Cysteine dioxygenase is an iron enzyme that oxidizes cysteine to cysteine sulfinic acid. The site in question is a loop running into a strand, with a short helix alongside, and it offers a binder hydrophobic side chains, exposed backbone and scattered charges. Every structure and outcome here is a computed prediction, and none comes from an experiment.

Target sequence: MSFIAPNPAPPAKPLAAPLAAMLADIAAAARAPEAERPGRVAAAIAPYLAVPDLLAPGACPCNPERYVRHLLHADPAGGYAVVALAWRPGQMSPVHAHRTWCALGVYRGTLTEGHYAPGTSGTPRQTGSVLRPRGATCHGPADPALIHRLANLSGEEAVSIHVYGVPYERFGADVNLVYAD

Starting nanobody (VHH): QVQLVESGGGLVQPGGSLRLSCAASGSTSRTYPRGWYRQAPGKQRELVAHISVFDYALYADSVKGRFTISRDNAKNTVYLQMNSLKPEDTAVYYCNEALDDDIFRPLGDDDDYASWGQGTQVTVSS

Structure prediction before any mutation:
């Protein structure tokens, strides 16, 4: 295993050091012009995805009924928020696009990303899929034509780190544009 | 099965302070998000404060600057420090343990996803 960014000396596992560093790098990237912002935020996440103590053990509990969000940070100015998503085997998002720019990285386990095209009847049609193992990133603008689903089709829990370009209190309504079926 | 017990409520004069505590017992192997809600007579339950597993705190606008949520994981307890209390803060205060931080989603049957305490009365006498 190789690290892309320098690791600090192994500490007595304080939660704050690598997580705080990642959050600071995300904050700096989030000041970029909006067209560049998703890619720069994904690049800010990437070096931390191999850091074993980025998130404390047991810090992202799964819900047996659905995947869940855990809040890491919200920009005080309301420009973005950072969450960890926790996925038990078999859990998946709805088929959706994003109402805001976004970036993500897979911290633990593997996710499958399904890709979809808009359908003529309003039901998106799957066009392919990609495995997103630990260390993988992706990003995108707010675009109703960029339709996907994330799923944990593996036998182990997965954790992914996501940044969305709205205040956290708007995550329930203003992140996902969900398609039926 | 987690059980949540609130304490620290009572009668206080306007401008006073109280500290609520919420101890959790039962399932202790993981750390979950925790929150405080309140309900005044004839009103809907409303969020007061929420703390993520990563110690990020969220507050209702009506209490920002006056209330502070904190957590002691060794005691499996969350606290709500309430300063500069107003008569409008009079309510039954409930703590909860949530499975996630998605606390702004539209109304639904959120009892499927949260454990609730029995509540503690806070009365700010005018």
């Amino acid at each position: 295993m190789s690290f892309i960014a320098p690791n600090p000396a192994p500490p007595a596992k304080p939660l704050a050091a690598p997580l705080a560093a990642m959050l600071a790098d995300i904050a700096a990237a989030a000041r970029a012009p909006e067209a560049e912002r998703p890619g720069r935020v994904a690049a800010a996440i990437a070096p931390y995805l191999a850091v074993p103590d980025l998130l404390a053990p047991g810090a992202c509990p799964c819900n047996p009924e659905r995947y869940v969000r855990h809040l890491l940070h919200a920009d005080p100015a309301g420009g973005y928020a950072v969450v960890a998503l926790a996925w038990r085997p078999g859990q998946m998002s709805p088929v959706h696009a994003h109402r805001t720019w976004c970036a993500l990285g897979v911290y633990r386990g593997t996710l499958t990303e399904g890709h979809y095209a808009p359908g003529t009847s309003g039901t998106p049609r799957q066009t392919g899929s990609v495995l997103r193992p630990r260390g993988a990133t992706c990003h995108g603008p707010a675009d109703p034509a960029l339709i996907h689903r994330l799923a944990n089709l593996s036998g182990e829990e997965a954790v992914s780190i996501h940044v969305y370009g709205v205040p956290y209190e708007r995550f329930g309504a203003d992140v996902n544009l969900v398609y039926a079926d | 099965q987690v059980q949540l017990v609130e304490s620290g409520g009572g009668l206080v004069q306007p401008g006073g302070s109280l500290r609520l505590s919420c101890a959790a017992s039962g399932s202790t192997s993981r750390t979950y998000p925790r929150g405080w809600y309140r309900q005044a007579p004839g009103k809907q339950r409303e969020l007061v404060a929420h703390i993520s597993v990563f110690d990020y705190a969220l507050y209702a606008d009506s209490v920002k600057g006056r209330f502070t949520i904190s957590r002691d994981n060794a005691k499996n307890t969350v606290y709500l420090q309430m300063n500069s209390l107003k008569p409008e803060d009079t309510a039954v205060y409930y703590c909860n343990e949530a499975l996630d931080d998605d606390i702004f989603r539209p109304l639904g049957d959120d009892d499927d996803y949260a454990s609730w305490g029995q509540g503690t009365q806070v009365t700010v006498s005018s």

Residues are numbered sequentially along each chain, without an antibody numbering scheme. At the start, the binder's CDR1 lies against target Pro61 in the loop, CDR2 covers the strand around target Leu71, and CDR3 reaches from target Asn63 to Tyr168 and Glu169 in the helix. Each mutant is made from the running best and compared with it.

The mutant D101E/F104Y ranks far worse than the starting design. In CDR3, binder Asp101 hydrogen-bonds to the backbone of target Arg69 and Leu71, while binder Phe104 rests on target Tyr168 and Glu169. The mutant cannot be placed on the target with confidence. A longer acid may overshoot the backbone that aspartate reaches, though the added hydroxyl at 104 could also be responsible.

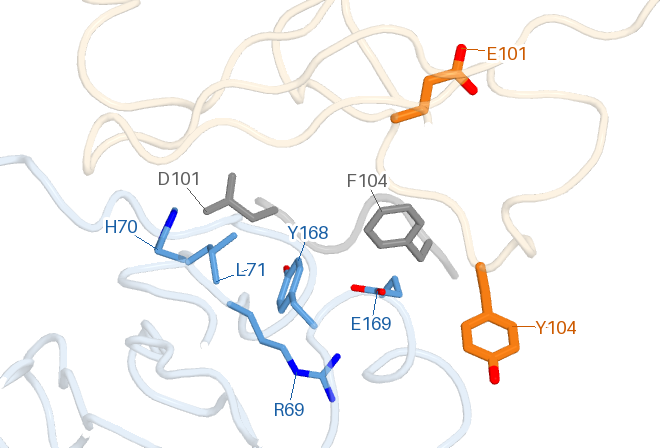
D101E/F104Y laid onto the earlier design's pose by target Arg69, Leu71, Tyr168 and Glu169, with old side chains gray, new ones orange and target residues blue. Each close-up shows one of several predicted models, with close polar atoms joined by dashes; the description keeps to bonds found in a majority of the models.

With L58I/L99N, predicted affinity is lower. Isoleucine at CDR2 position 58 keeps leucine's contacts with target Leu71 and Tyr168. In CDR3, however, binder Leu99 packs against target Asn63, whereas asparagine only grazes Asn63, Val68 and His70. Lost packing at 99 is the more visible cost, although the substitutions are not separated.

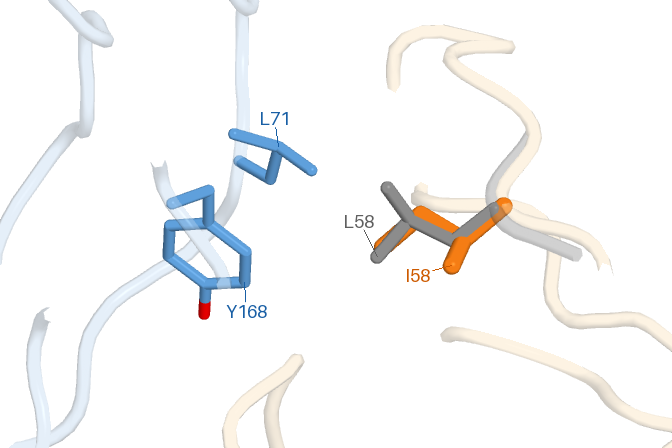
L58I beside target Leu71 and Tyr168.

R30F/D100L underperforms in silico by a wide margin. Binder Arg30 in CDR1 had leaned on target Pro61, and binder Asp100 in CDR3 had formed a salt bridge with target Arg66 while touching Val68. Both charges give way to hydrophobic groups, and no reliable binding mode emerges. Leucine cannot pair with arginine, which may account for part of the decline.

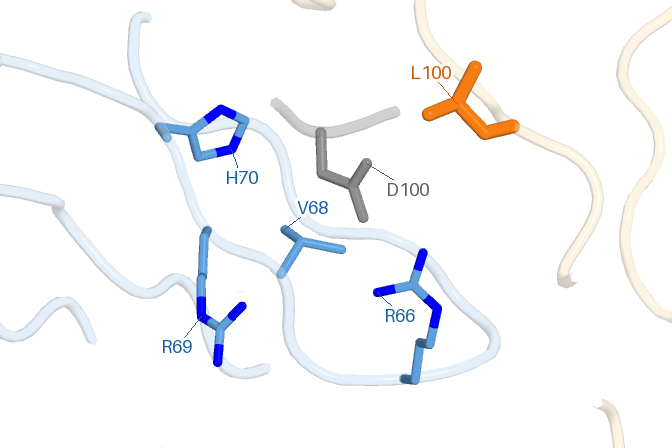
D100L laid onto the earlier design's pose near target Arg66, Val68, Arg69 and His70.

The modelled interface improves with V53L/L99Y, which becomes the running best. CDR2 position 53 trades contact with target Ala59 for Pro61, and binder Tyr99 covers target Pro64 as well as Asn63. Aromatic rings often sit well against proline, so the wider coverage plausibly helps. Nearby, binder Asp109 replaces Asp100 as a salt-bridge partner of target Arg66, and the backbone of binder Asp111 gains a hydrogen bond to target Asn63. The gain belongs to the pair.

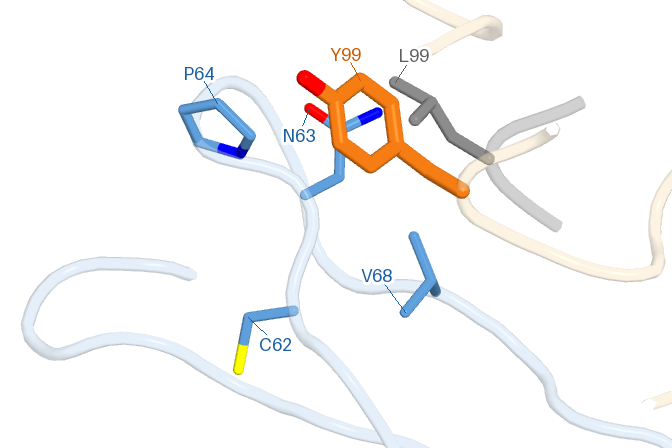
L99Y beside target Cys62, Asn63, Pro64 and Val68.

T31R/I103V ranks better and is carried forward in turn. Arginine at CDR1 position 31, like the threonine before it, only brushes target Gly58 and Pro61. Neither isoleucine nor valine at CDR3 position 103 holds a steady contact, and binder Asp101 stops packing on target Tyr168. The contacts do not explain this gain.

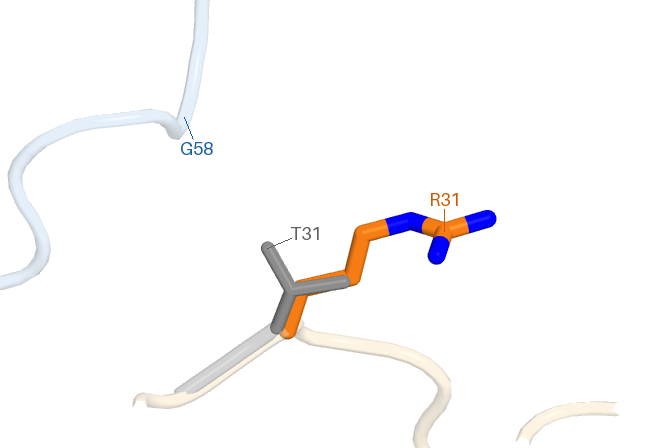
T31R near target Gly58.

For Y99S/D100Y, the modelled interface deteriorates sharply. Serine only skims the loop where binder Tyr99 had covered target Asn63 and Pro64, and the new Tyr100 reaches target Val68, as aspartate already did. The binder shifts, and its Asp111 loses contact with target Asn63 and Glu65. A ring one position along apparently cannot stand in for the one at 99.

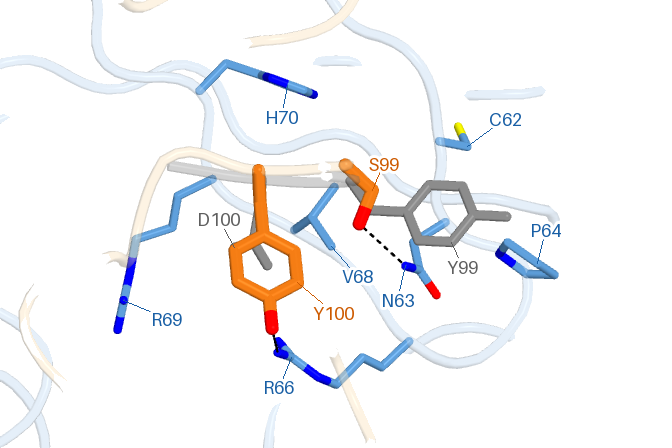
Y99S/D100Y beside target Asn63, Pro64, Arg66 and Val68.

Predicted affinity is much lower for Y32H/L58A. Binder Tyr32 in CDR1 had packed on target Pro61, and binder Leu58 on target Leu71 and Tyr168. The prediction settles on no dependable arrangement. Both side chains shrink, so nonpolar surface is probably lost at two separate patches, in unknown shares.

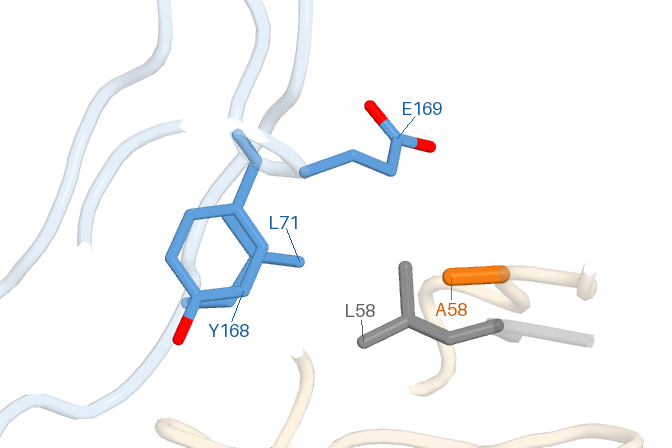
L58A near target Leu71, Tyr168 and Glu169.

R30K/L58M ranks worse than the running best. Methionine still reaches target Leu71 and Tyr168, but lysine does not keep binder Arg30's contact with target Pro61. Binder Phe54 also leaves target Ala59, and the backbone of binder Asp102 loses a hydrogen bond to target Tyr168. Preserving charge at 30 and hydrophobicity at 58 is not enough, which suggests that shape matters at one or both.

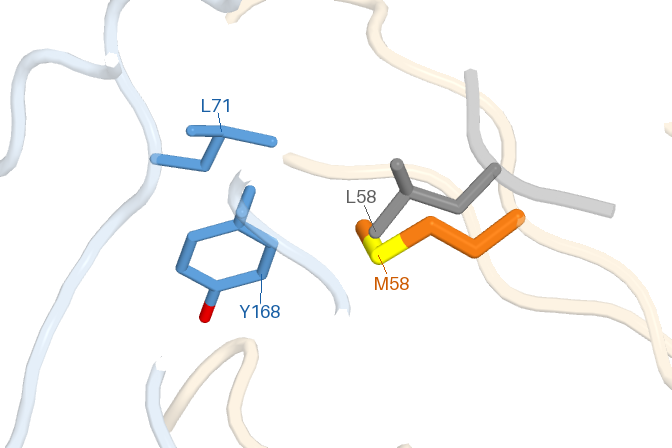
L58M beside target Leu71 and Tyr168.

R30G/Y99L also underperforms in silico. Glycine has no side chain to lay on target Pro61, and the restored Leu99 makes only glancing contact with target Asn63, Arg66 and Val68, leaving Pro64 behind. The hydrogen bond from binder Asp111 to target Asn63, which arrived along with Tyr99, disappears. This fits a useful role for the tyrosine, though the change at 30 confounds the comparison.

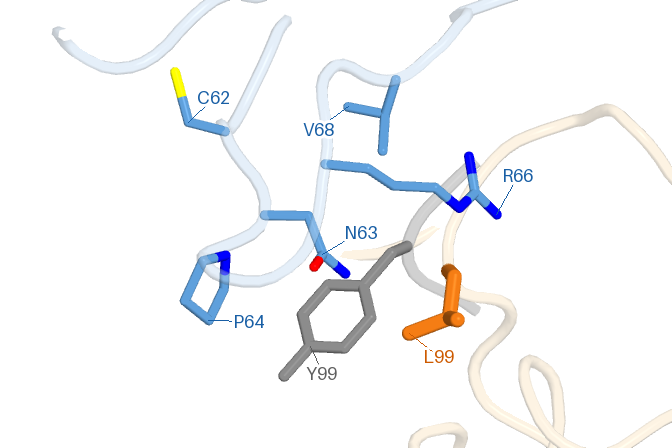
Y99L beside target Asn63, Pro64, Arg66 and Val68.

R30A/F104L brings a large drop in predicted affinity. Alanine at 30 loses touch with target Pro61, while leucine at 104 packs on target Glu169, as phenylalanine does in the running best. So small a change in contacts hardly explains the size of the drop. Since removing the side chain at 30 entirely accompanied a milder decline, the missing ring at 104 is a reasonable suspect.

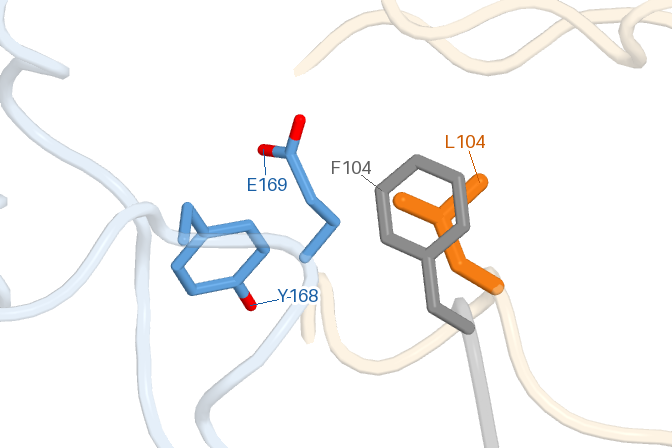
F104L beside target Tyr168 and Glu169.

The mutant L58N/D112W ranks far worse. Polar asparagine scarcely meets target Leu71 and Tyr168, where leucine had packed. In CDR3, binder Asp112 had formed a salt bridge with target Arg66, and tryptophan finds no lasting partner. The binder moves and its Asp100 regains a salt bridge to Arg66, which evidently does not offset the losses.

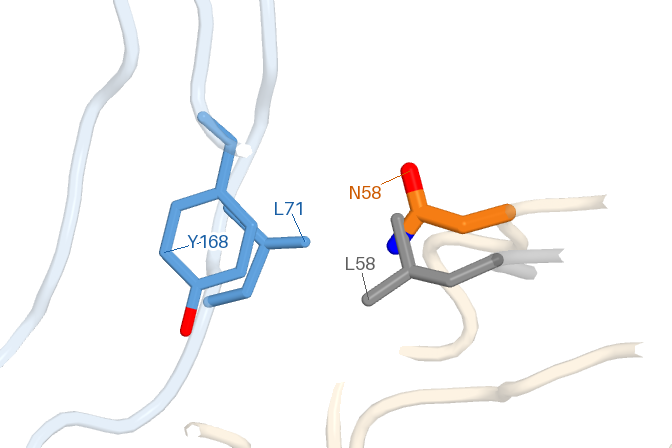
L58N beside target Leu71 and Tyr168.

Under Y56H/D101P, the modelled interface deteriorates severely. Binder Tyr56 in CDR2 had lain on target Leu71, His73 and Ala74, hydrogen-bonding to the Ala74 backbone. Histidine is shorter, and proline at 101 has neither a carboxylate nor a backbone NH to offer the target strand. Either change could explain why no credible complex is predicted.

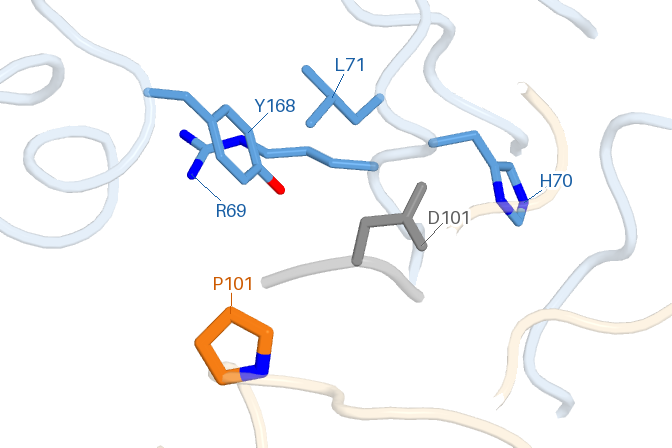
D101P laid onto the earlier design's pose by target Arg69, His70, Leu71 and Tyr168.

Predicted affinity is lower with Y99P/D112E. Proline retains only a faint contact with target Asn63 and none with Pro64. Glutamate keeps the charge of binder Asp112, yet it ends up near the like-charged target Glu65 instead of pairing with Arg66. With these opposite charges adjacent on the target, an acid's exact reach may decide whether it is attracted or repelled.

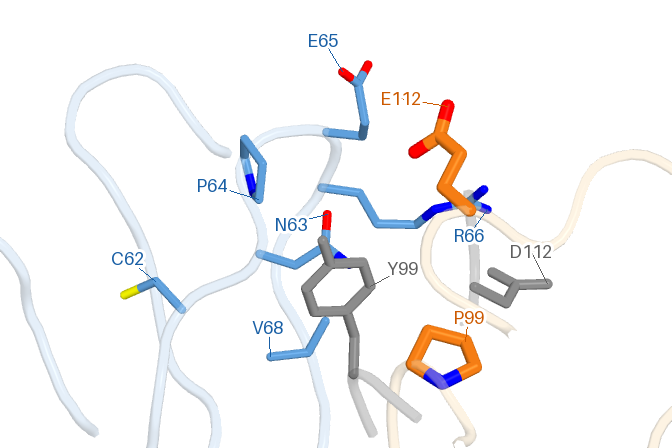
Y99P/D112E beside target Asn63, Pro64, Glu65 and Arg66.

S52D/F104I underperforms heavily in silico. Binder Ser52 in CDR2 had hydrogen-bonded to the backbone of target Leu71, and binder Phe104 had packed on target Glu169. The mutant's position on the target is uncertain. Aspartate lacks serine's donor hydroxyl and brings charge to a largely nonpolar patch, while isoleucine removes the ring at 104, so both are plausible causes.

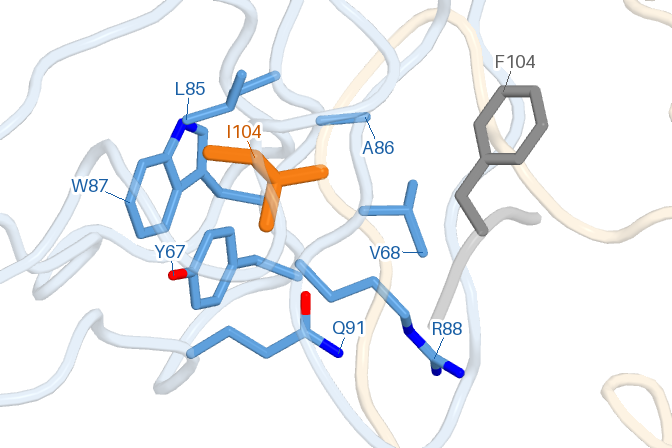
F104I laid onto the earlier design's pose, with target Tyr67, Val68, Leu85 to Arg88 and Gln91 drawn.

L58I/D101L ranks far worse as well. Binder Leu58 had packed on target Leu71 and Tyr168, and Asp101 had been hydrogen-bonded to the strand, but the mutant yields no trustworthy placement. Isoleucine preserved the contacts at 58 in an earlier mutant, so suspicion falls on Leu101, which resembles aspartate in shape but has a side chain that cannot hydrogen-bond.

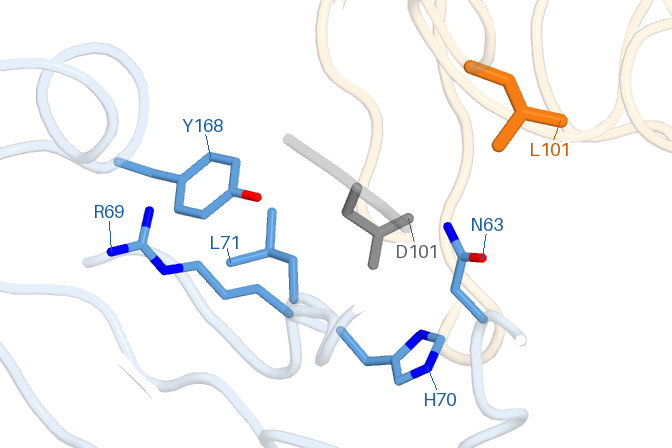
D101L laid onto the earlier design's pose by target Arg69, His70, Leu71 and Tyr168.

F54L/Y56W outperforms the running best in silico and replaces it. In CDR2, leucine at 54 keeps phenylalanine's contacts with target Leu19 and Leu72, gives up Leu55, Ala59 and Cys60, and adds Leu15. Tryptophan at 56 still covers target Leu71, His73 and Ala74, now hydrogen-bonds to the Leu72 backbone instead of Ala74, and also meets the proline-rich stretch from Pro8 to Pro11.

The binder shifts, losing the hydrogen bond from its Ser52 and the packing of its Leu58 on target Leu71. In exchange, binder Leu47 meets target Ile4, Asp55 meets target Pro11, and Ala57 pairs backbone to backbone with target Ala9. The broad indole plausibly bridges the strand and the target's N-terminal segment, although neither substitution is tested alone.

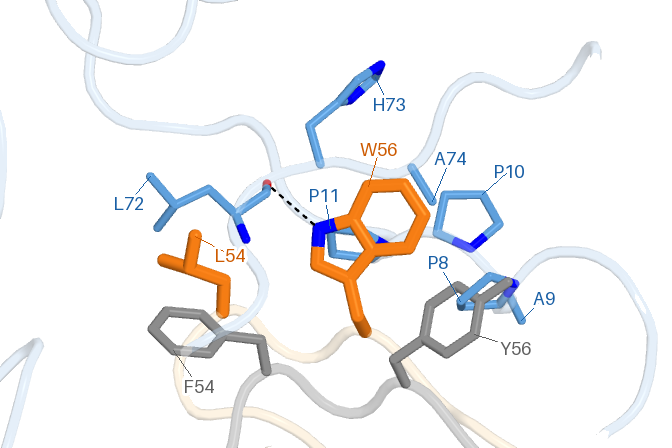
F54L/Y56W beside target Pro8 to Pro11 and Leu72 to Ala74.

This mutant is the overall best. It carries T31R/V53L/F54L/Y56W/L99Y/I103V, ranks far better than the start, and has a confidently predicted interface.

Final sequence: QVQLVESGGGLVQPGGSLRLSCAASGSTSRRYPRGWYRQAPGKQRELVAHISLLDWALYADSVKGRFTISRDNAKNTVYLQMNSLKPEDTAVYYCNEAYDDDVFRPLGDDDDYASWGQGTQVTVSS

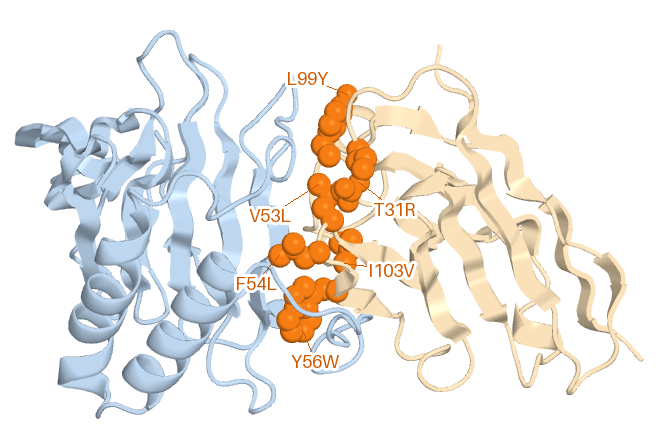
The whole final complex, with the target pale blue, the binder pale orange and the side chains that differ from the start as orange spheres.

Because every mutant pairs two substitutions, the preferences at single positions remain inferences. Along the target strand from Arg69 to Leu71, the predictions favor aspartate at binder position 101 for its hydrogen bonds, with Asp102 pairing with target Arg69. They favor tryptophan at 56 and leucine at 54 around target Leu72 and the N-terminal segment, which binder Ala57, Tyr59, Asp61 and Lys64 also hold by its backbone. The target loop suits tyrosine at binder 99 over Asn63 and Pro64, with Tyr32 and Leu53 against Pro61. Target Tyr168 is best served by binder Leu58 and Phe104, and target Arg66 by aspartates at binder 109, 111 and 112.

The predictions disfavor mutants that replace Asp101 or Phe104, even conservatively, that put small or polar residues at 58, or that give up the ring at 99. They also argue for caution with an acid at 52, a bulky hydrophobic residue at 100, and a longer acid at 112 that strays toward target Glu65. Every mutant replacing binder Arg30 ranks worse too, although that residue makes no steady contact in the final model.